# Antibody Fv edits against an NlpC/P60 domain-containing protein

The target is an NlpC/P60 domain-containing protein from Candidatus Adlerbacteria.

Target sequence: MHVVGGSMVKELLIERARACIGVSTYRRSATLAEAPKVFNCFRFTQWLWSSVEIQLPDHQLLYSRAVPVPFGDIDTADLVFVPRLEYSVAEDDFGHVGIATGMSTIIHATKWKNGVIEEPLSEFANRGCLGVRRIPEQYYCRP

Starting Fv, numbered sequentially along each chain: VH: EVQLVESGGGLIQPGGSLRLSCAASGLSITEMTVHWVRQAPGKGLEWVSVLNVLGIEQYADSVKGRFTISRNNSKNTLYLQMNSLRAEDTAIYYCARNFRNALDSWGQGTLVTVSS VL: DIQMTQSPSSVSASVGDRVTITCRASQGVDYRLAWYQQKPGKAPQLLIYAASRLQSGVPPRFSGSGSGTDFTLTITSLQPEDFASYYCQQSGNGATPTFGGGTKVEIK

Predicted complex (target, then binder):
Amino acid sequence: MHVVGGSMVKELLIERARACIGVSTYRRSATLAEAPKVFNCFRFTQWLWSSVEIQLPDHQLLYSRAVPVPFGDIDTADLVFVPRLEYSVAEDDFGHVGIATGMSTIIHATKWKNGVIEEPLSEFANRGCLGVRRIPEQYYCRP
Amino acid sequence: EVQLVESGGGLIQPGGSLRLSCAASGLSITEMTVHWVRQAPGKGLEWVSVLNVLGIEQYADSVKGRFTISRNNSKNTLYLQMNSLRAEDTAIYYCARNFRNALDSWGQGTLVTVSS
Amino acid sequence: DIQMTQSPSSVSASVGDRVTITCRASQGVDYRLAWYQQKPGKAPQLLIYAASRLQSGVPPRFSGSGSGTDFTLTITSLQPEDFASYYCQQSGNGATPTFGGGTKVEIK
Repeated sequence: MHVVGGSMVKELLIERARACIGVSTYRRSATLAEAPKVFNCFRFTQWLWSSVEIQLPDHQLLYSRAVPVPFGDIDTADLVFVPRLEYSVAEDDFGHVGIATGMSTIIHATKWKNGVIEEPLSEFANRGCLGVRRIPEQYYCRP
Repeated sequence: EVQLVESGGGLIQPGGSLRLSCAASGLSITEMTVHWVRQAPGKGLEWVSVLNVLGIEQYADSVKGRFTISRNNSKNTLYLQMNSLRAEDTAIYYCARNFRNALDSWGQGTLVTVSS
Repeated sequence: DIQMTQSPSSVSASVGDRVTITCRASQGVDYRLAWYQQKPGKAPQLLIYAASRLQSGVPPRFSGSGSGTDFTLTITSLQPEDFASYYCQQSGNGATPTFGGGTKVEIK
């Protein structure tokens, strides 16, 4: 399982994310029940992790509770948070999120492409990085 | 709150070398994507180089192989090493922080004149 | 590389006038376009990011619109302090950013 197979689980998350490219659409108000047909950036993240039976907390709690990662250490399945530019939001919005592939790219659901895309991680660097978060190892090691 | 101050400009002969500095305050240089942008006298803005938060360097074709961008994290300072300088490198050089896909903080600029 | 074509190169206008400046990208850049103001002898200052978002401290008479390849900066009631040069800049595709050629707004 995860002690040996953690990288396999992370690779499966990326495969699942890629399957949505060109298929899913974007809506700010998307609910998890509409997945995988419709996403917002955070519902996409929640849906991905649900495939390995991990229930991510809400956006704010996820940002505050998950393991902080330095920008230079970004790796597969890390969650990268950047300033939200897709629409006007309150000043304390928790930003836009994508999932790092470990191959210097990021996959995310975005209004600008009406769906899920993969693009260079440097595009998120150009937005400015609010922070990077890693799902703690113990979530992958189920009894 | 982010402030950037360039220094190191001056008069240099063609073929010479010069190192520009960009001292940052208000945020660690390791948390910034910072660009060099230049402006020849009476001309528009020309992008020169970037060092992003991921440590990736990129250069304009006109300076590739001659200019090197780097930083010193303990001094919170970005550098542009300019070698094999040419007359067309004459410009005011700005450093500017990229945030939200835009250069939202600029230094005052430092003049580089390449003339015999 | 993505080329930015900015027009006009200059415009003469009076205080109170409406001024419109356009930029066209050679490839789509989505909303990844910024506008800068530069007064003589000064560094550029950011006006608009993400095509239409007003930078903090910028007066609301400035507005940006467009997406993809065609973008517009509008000044709805020109003030004396707005006589300056204006530049667009794309940052799309993760590639090298490029600037438009600039527009000089001069007093008539």

All structures and binding outcomes described here are computed predictions, and none comes from an experiment.

## Heavy CDR2 and CDR3

Candidate 1, heavy L54I + R100L, scores far below the starting design, which remains the baseline. In that design, heavy Leu54 lies against Leu121, Ser122 and Ala125 on a target helix. Heavy Arg100 rests on target Pro83 and Leu85 in a nearby loop, and its backbone hydrogen bonds with that of target Arg127. The edited antibody cannot be placed reliably on the target, so there are no new contacts to interpret, and the loss cannot be assigned to either edit alone.

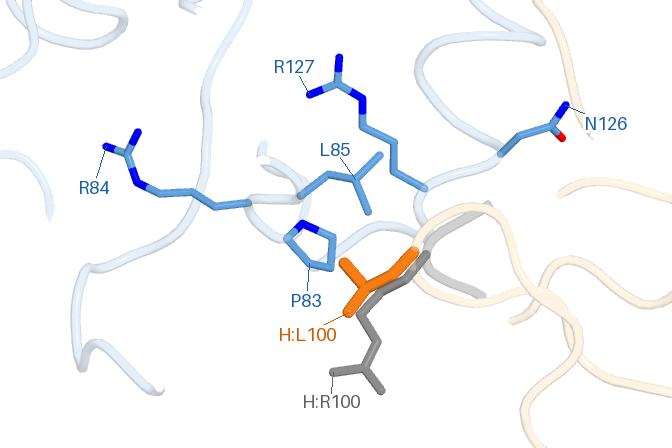
Heavy R100L, with the old side chain in gray, the new one in orange, and target Pro83, Arg84, Leu85, Asn126 and Arg127 in blue. Dashes in these pictures mark polar contacts in a single prediction; only those that persist from model to model count as bonds in the text.

## Light CDR1 and CDR2

Candidate 2, light R32K + R53Y, is predicted to bind more tightly than the baseline. Light Arg32 forms salt bridges with target Glu119 and Glu123, whereas lysine keeps only the bridge to Glu123. Light Arg53 touches target Tyr87 and hydrogen bonds to Ser88 and the backbone of Leu85 and Tyr87. Tyrosine instead lies against target Leu85 and Glu86. Elsewhere, light Tyr49 gains a hydrogen bond to the target Leu85 backbone, and heavy Phe99 loses contact with target Gly128.

An aromatic ring may cover this loop more favorably than a flexible, charged side chain, although this candidate does not separate the edits. Both enter the baseline.

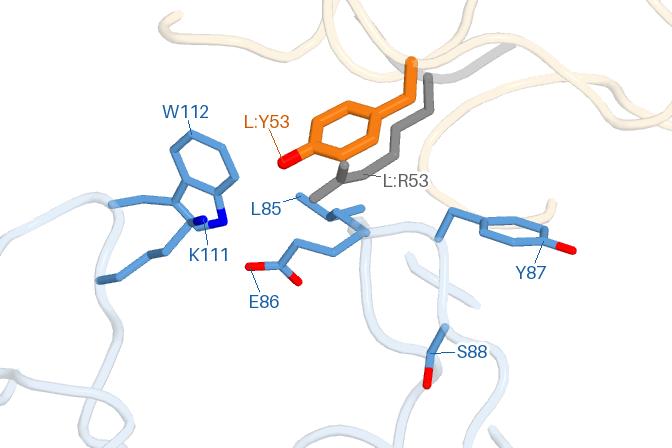
Light R53Y beside target Leu85, Glu86, Tyr87, Ser88 and Trp112.

With light Y53L in candidate 3, predicted affinity falls. Leucine keeps the tyrosine's contacts with target Leu85 and Glu86 and also reaches Trp112. Heavy Val53 and Leu54 pick up target Leu130, and heavy Arg100 gains a hydrogen bond to the target Leu85 backbone. However, heavy Glu31 parts from target Phe71, heavy Arg100 from target Pro83, and light Ala50 from target Leu85. These mixed changes offer no single cause, though a flat ring may seat the antibody better than a branched side chain. Light Tyr53 stays.

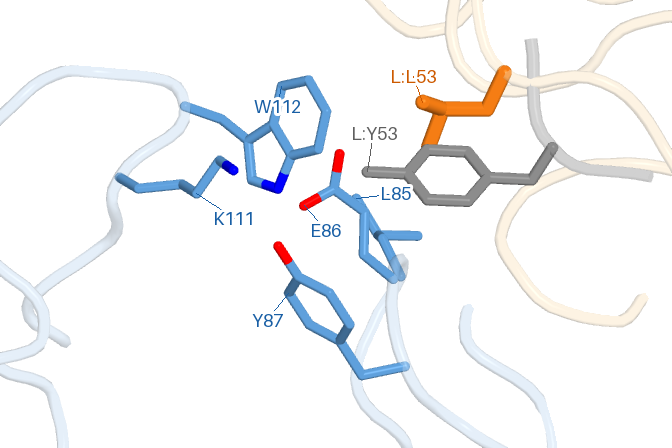
Light Y53L with target Leu85, Glu86, Tyr87, Lys111 and Trp112.

## Loops facing the target helix

Candidate 4 combines heavy L54Y + light G94F and is predicted to bind more weakly. The antibody adopts a different pose. Heavy Leu54 covers target Leu121 and Ala125 in the baseline, but Tyr54 hydrogen bonds to target Arg28. Light Gly94 makes a backbone hydrogen bond to target Glu123, whereas the new phenylalanine bonds through its backbone to target Asp93 and touches target Gln60 and Phe94. Either the added hydroxyl or the replacement of a small, flexible glycine could disfavor the original arrangement. Neither edit is kept.

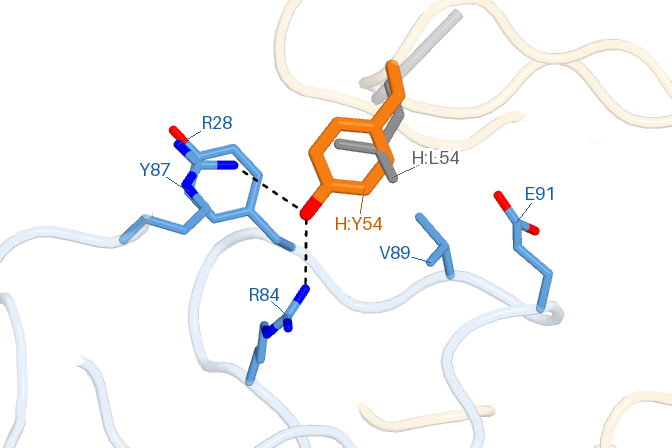
Heavy L54Y, with the old binder laid onto the new pose, near target Arg28, Arg84, Tyr87, Val89 and Glu91.

Heavy N101F, candidate 5, is predicted to be advantageous. Heavy Asn101 touches target Asn126, and their backbones share a hydrogen bond. Phenylalanine preserves both interactions and extends to target Leu85 and Arg127. The ring appears to fill space between the target's loop and helix, where leucine and the aliphatic part of arginine can offer nonpolar surface. Heavy Phe101 joins the baseline.

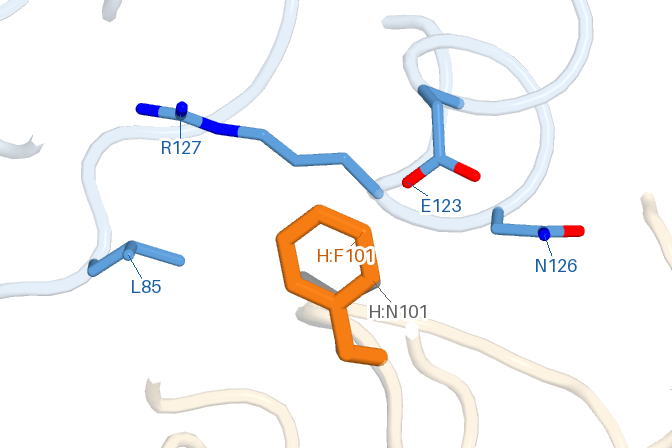
Heavy N101F among target Leu85, Glu123, Asn126 and Arg127.

Candidate 6, heavy N52I, scores below the baseline. Heavy Asn52 sits against target Ala125, while isoleucine only grazes target Ser122. The neighboring heavy Val53 also loses Ala125, and a hydrogen bond gained between heavy Asn98 and target Asn126 evidently does not compensate. A side chain that branches close to the backbone may fit poorly against this part of the helix. Asparagine is retained.

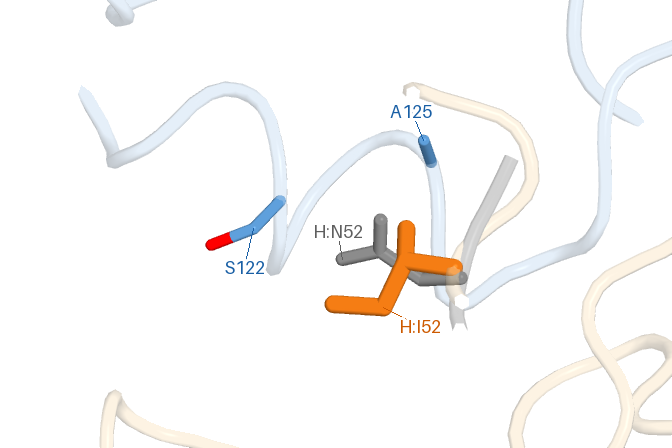
Heavy N52I next to target Ser122 and Ala125.

## Around target Leu85 and the adjoining helix

In candidate 7, light Y31F is predicted to be tolerated, scoring about level with the baseline. Both rings contact target Leu85 and Trp112, which suggests that the aromatic surface does the work and the hydroxyl adds little. With no clear gain, the baseline keeps light Tyr31.

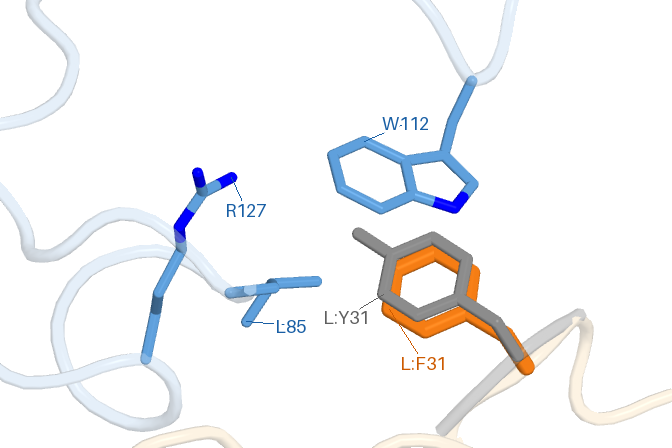
Light Y31F with target Leu85, Trp112 and Arg127.

Heavy R100P, candidate 8, is predicted to be severely damaging. In the baseline, heavy Arg100 lies along target Pro83 and Leu85, hydrogen bonds to the Arg84 backbone, and pairs its own backbone with that of Arg127. The proline variant yields no dependable model of the complex. Proline lacks both arginine's reach and a backbone amide hydrogen, and it restricts loop shape, so any of these differences could be responsible. The edit is dropped.

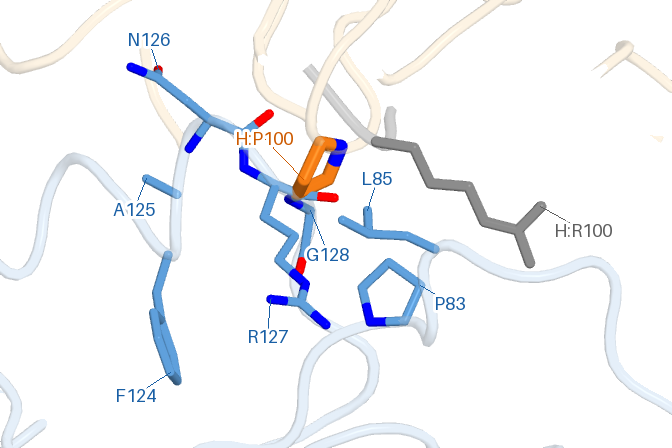
Heavy R100P, laid onto the earlier design's pose, with target Pro83, Leu85, Asn126, Arg127 and Gly128.

Candidate 9 carries heavy L54H + F101V, and predicted affinity falls sharply. The baseline has heavy Leu54 on target Leu121 and Ala125, and heavy Phe101 on target Leu85, Asn126 and Arg127. The variant's placement is too uncertain to show what replaces these contacts. Histidine brings polarity to a nonpolar patch, and valine is probably too short to span the space the ring covers, but their separate effects are unknown. The baseline is unchanged.

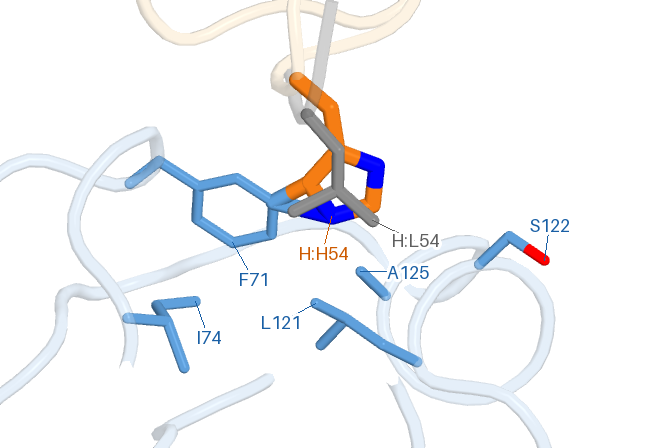
Heavy L54H near target Phe71, Ile74, Leu121, Ser122 and Ala125.

Candidate 10, heavy F101D, is predicted to bind more weakly. Aspartate touches only target Arg127, giving up the ring's contacts with Leu85 and Asn126 as well as the backbone hydrogen bond to Asn126. Heavy Val53 also loses target Ala125, and heavy Asn98 loses target Asn126. A negative charge might seem suited to a site beside arginine, but no salt bridge appears in the model. Together with candidate 5, this suggests that the site rewards broad nonpolar coverage, and heavy Phe101 stays.

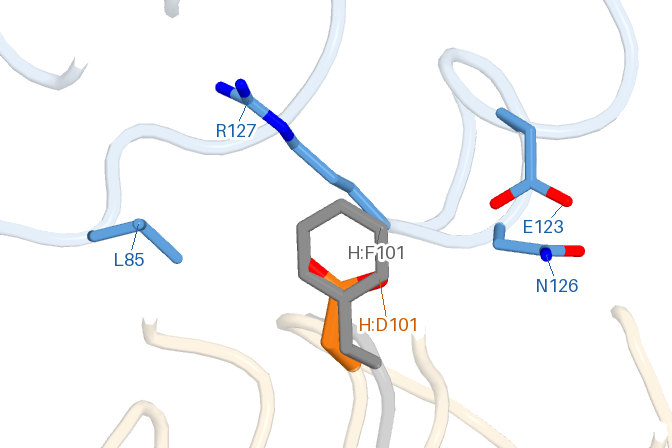
Heavy F101D among target Leu85, Glu123, Asn126 and Arg127.

The pair heavy L54S + R100L puts candidate 11 far below the baseline in predicted affinity. No reliable bound arrangement emerges. Serine would offer less nonpolar surface than leucine to target Leu121 and Ala125. Leucine at heavy position 100 could in principle still touch target Pro83 and Leu85, but its side chain cannot replace arginine's hydrogen bond to the Arg84 backbone. Candidate 1 shares R100L and a similarly large loss, which casts suspicion on that edit, although both candidates also alter heavy position 54. Neither edit is carried forward.

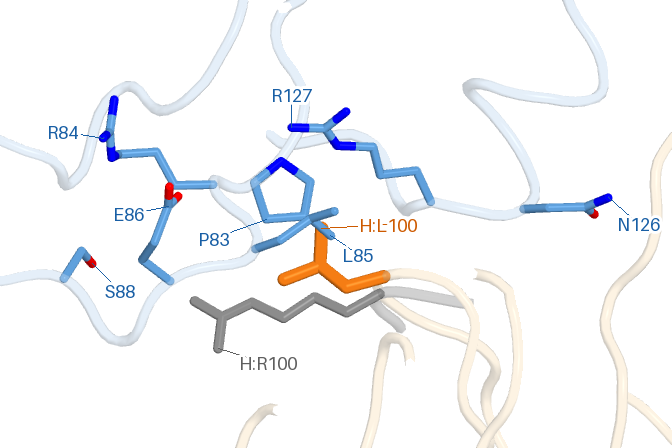
Heavy R100L, laid onto the earlier design's pose, with target Pro83, Arg84, Leu85, Asn126 and Arg127.

## Charged and nonpolar sides of the helix

Candidate 12, light K32R, restores the starting residue and scores below the baseline. Lysine and arginine each form a salt bridge with target Glu123, so the contacts do not explain the difference. The reversal does isolate this position, and it suggests that lysine contributes to the gain in candidate 2. Light Lys32 is retained.

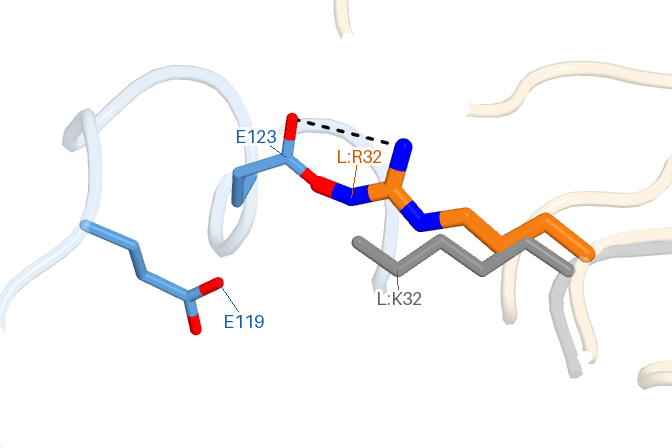
Light K32R beside target Glu119 and Glu123.

With heavy L54F in candidate 13, predicted affinity rises. Leucine contacts target Leu121 and Ala125, and phenylalanine keeps these while reaching Phe71, Ile74 and Cys129. Across the interface, light Lys32 gains a salt bridge with target Glu119 and light Asn93 regains a backbone hydrogen bond to target Glu123, while light Tyr53 loses a contact with target Trp112.

The larger ring probably fills this hydrophobic patch more completely, without burying a polar group. Isoleucine, tyrosine, histidine and serine appear at this position only alongside other edits, so they cannot be compared cleanly with it. Heavy Phe54 becomes part of the baseline.

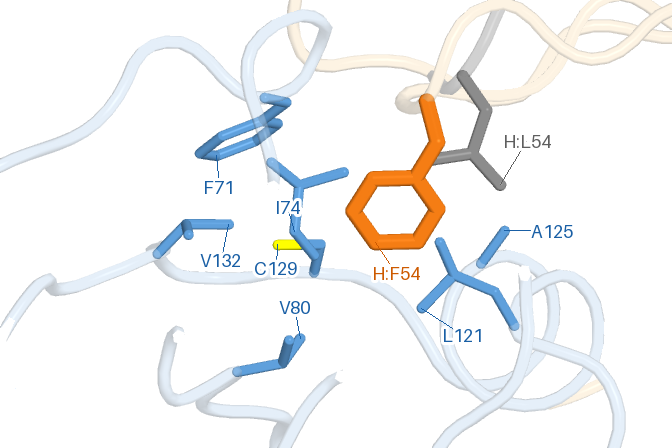
Heavy L54F with target Phe71, Ile74, Leu121, Ala125 and Cys129.

Light N93K, candidate 14, leaves predicted affinity essentially unchanged. Both asparagine and lysine hydrogen bond to target Glu123 through the backbone, and the added positive charge makes no new salt bridge. A contact made by the main chain plausibly depends little on which of these side chains is present. The baseline keeps light Asn93.

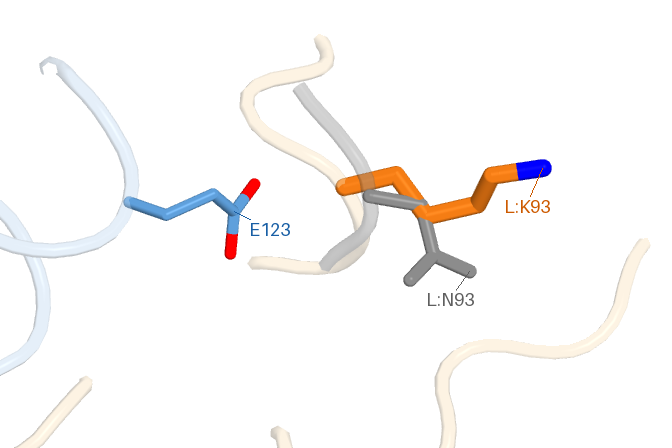
Light N93K next to target Glu123.

## Light CDR1 at target Trp112 and Lys113

Candidate 15, light D30Y + Y31F, is predicted to bind more weakly. Light Asp30 forms a salt bridge with target Lys113, which tyrosine replaces with a hydrogen bond and side-chain packing. Light Phe31 keeps the contacts with target Leu85 and Trp112. The salt bridge from light Lys32 to target Glu119 and the backbone hydrogen bond from light Asn93 to target Glu123 both disappear.

Because Y31F alone is about neutral on an earlier baseline, D30Y is the likelier cause, perhaps through the loss of charge pairing. Neither edit is adopted.

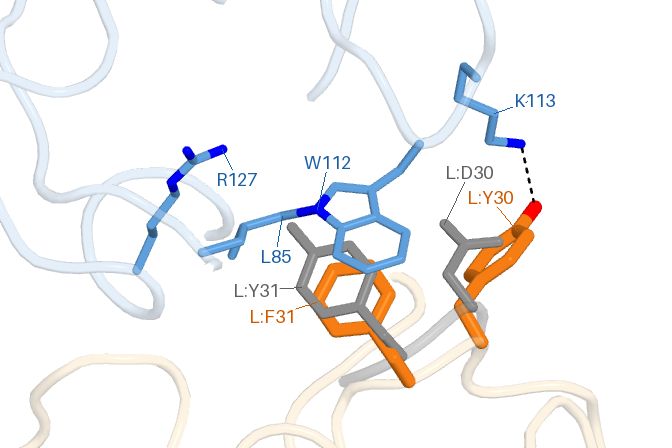
Light D30Y + Y31F with target Leu85, Trp112, Lys113 and Arg127.

## The heavy chain at target Ala125 and Pro83

Heavy N52V, candidate 16, is predicted to be damaging. Asparagine rests against target Ala125, whereas valine makes only marginal contact with it. Heavy Arg100 gains a hydrogen bond to the target Tyr87 backbone, but light Lys32 loses its salt bridge with target Glu119. Valine branches near the backbone, as does the isoleucine of candidate 6, so both results suggest that added hydrophobicity is no substitute for asparagine's fit. Heavy Asn52 stays.

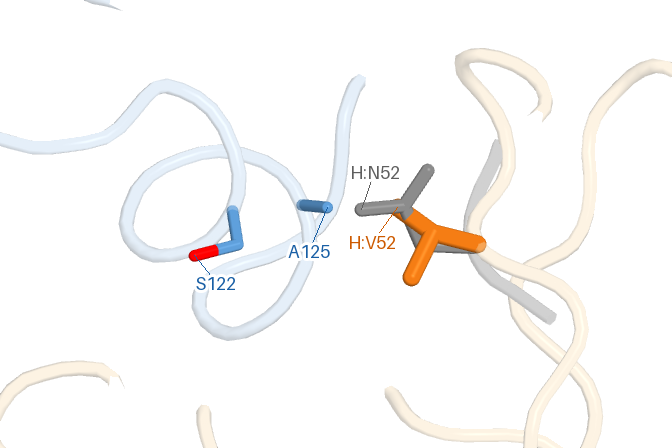
Heavy N52V beside target Ser122 and Ala125.

Candidate 17, heavy R100W, scores far below the baseline. Arginine engages target Pro83, Arg84, Leu85 and Arg127, but the tryptophan variant has no trustworthy bound structure for comparison. A rigid, bulky ring may be unable to follow arginine's path along the loop and reach the Arg84 backbone. The edit is not kept.

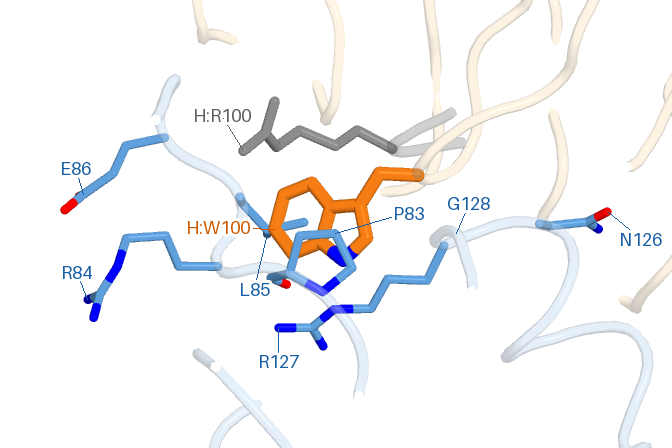
Heavy R100W, laid onto the earlier design's pose, with target Pro83, Arg84, Leu85, Asn126 and Arg127.

## The resulting interface

The best design overall is candidate 13, which carries heavy L54F + N101F and light R32K + R53Y. It is predicted to bind far more tightly than the starting design, and its interface is modelled with confidence.

Final sequence: VH: EVQLVESGGGLIQPGGSLRLSCAASGLSITEMTVHWVRQAPGKGLEWVSVLNVFGIEQYADSVKGRFTISRNNSKNTLYLQMNSLRAEDTAIYYCARNFRFALDSWGQGTLVTVSS VL: DIQMTQSPSSVSASVGDRVTITCRASQGVDYKLAWYQQKPGKAPQLLIYAASYLQSGVPPRFSGSGSGTDFTLTITSLQPEDFASYYCQQSGNGATPTFGGGTKVEIK

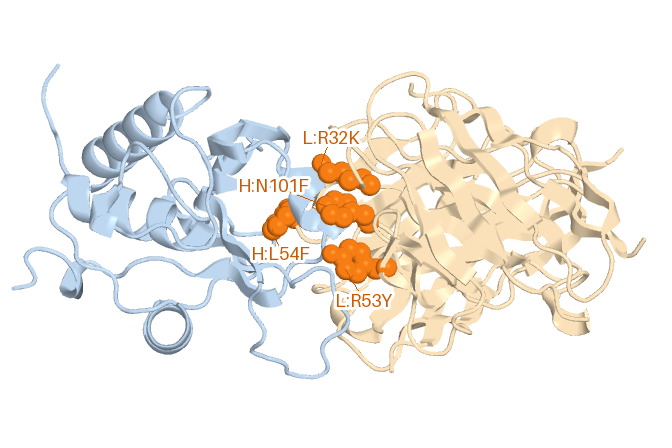
The whole final complex, with the target in pale blue, the binder in pale orange, and side chains that differ from the start as orange spheres.

## What the target wants from a binder

The predictions favor aromatic side chains where the target offers nonpolar surface. Heavy Phe54 covers the patch around target Phe71, Ile74 and Leu121, heavy Phe101 spans target Leu85, Asn126 and Arg127, and light Tyr53 lies against target Leu85 and Glu86. In single-edit comparisons, the smaller residues tried at these positions all score lower. Light position 31, against target Leu85 and Trp112, accepts tyrosine or phenylalanine.

They also favor complementary charges, with light Asp30 facing target Lys113, and lysine in preference to arginine at light position 32, facing target Glu119 and Glu123. Light positions 93 and 94 hold target Glu123 through their backbones, and position 93 tolerates lysine. Heavy Arg100 appears especially important, combining packing along the target loop with hydrogen bonds to the target backbone, and every candidate that replaces it scores far lower.

The predictions argue against proline or tryptophan at heavy position 100, isoleucine or valine in place of heavy Asn52, and aspartate at heavy position 101. With less certainty, because the evidence comes from paired edits, they also discourage leucine at heavy position 100, polar residues at heavy position 54, a bulky replacement for light Gly94, and removal of the negative charge at light position 30.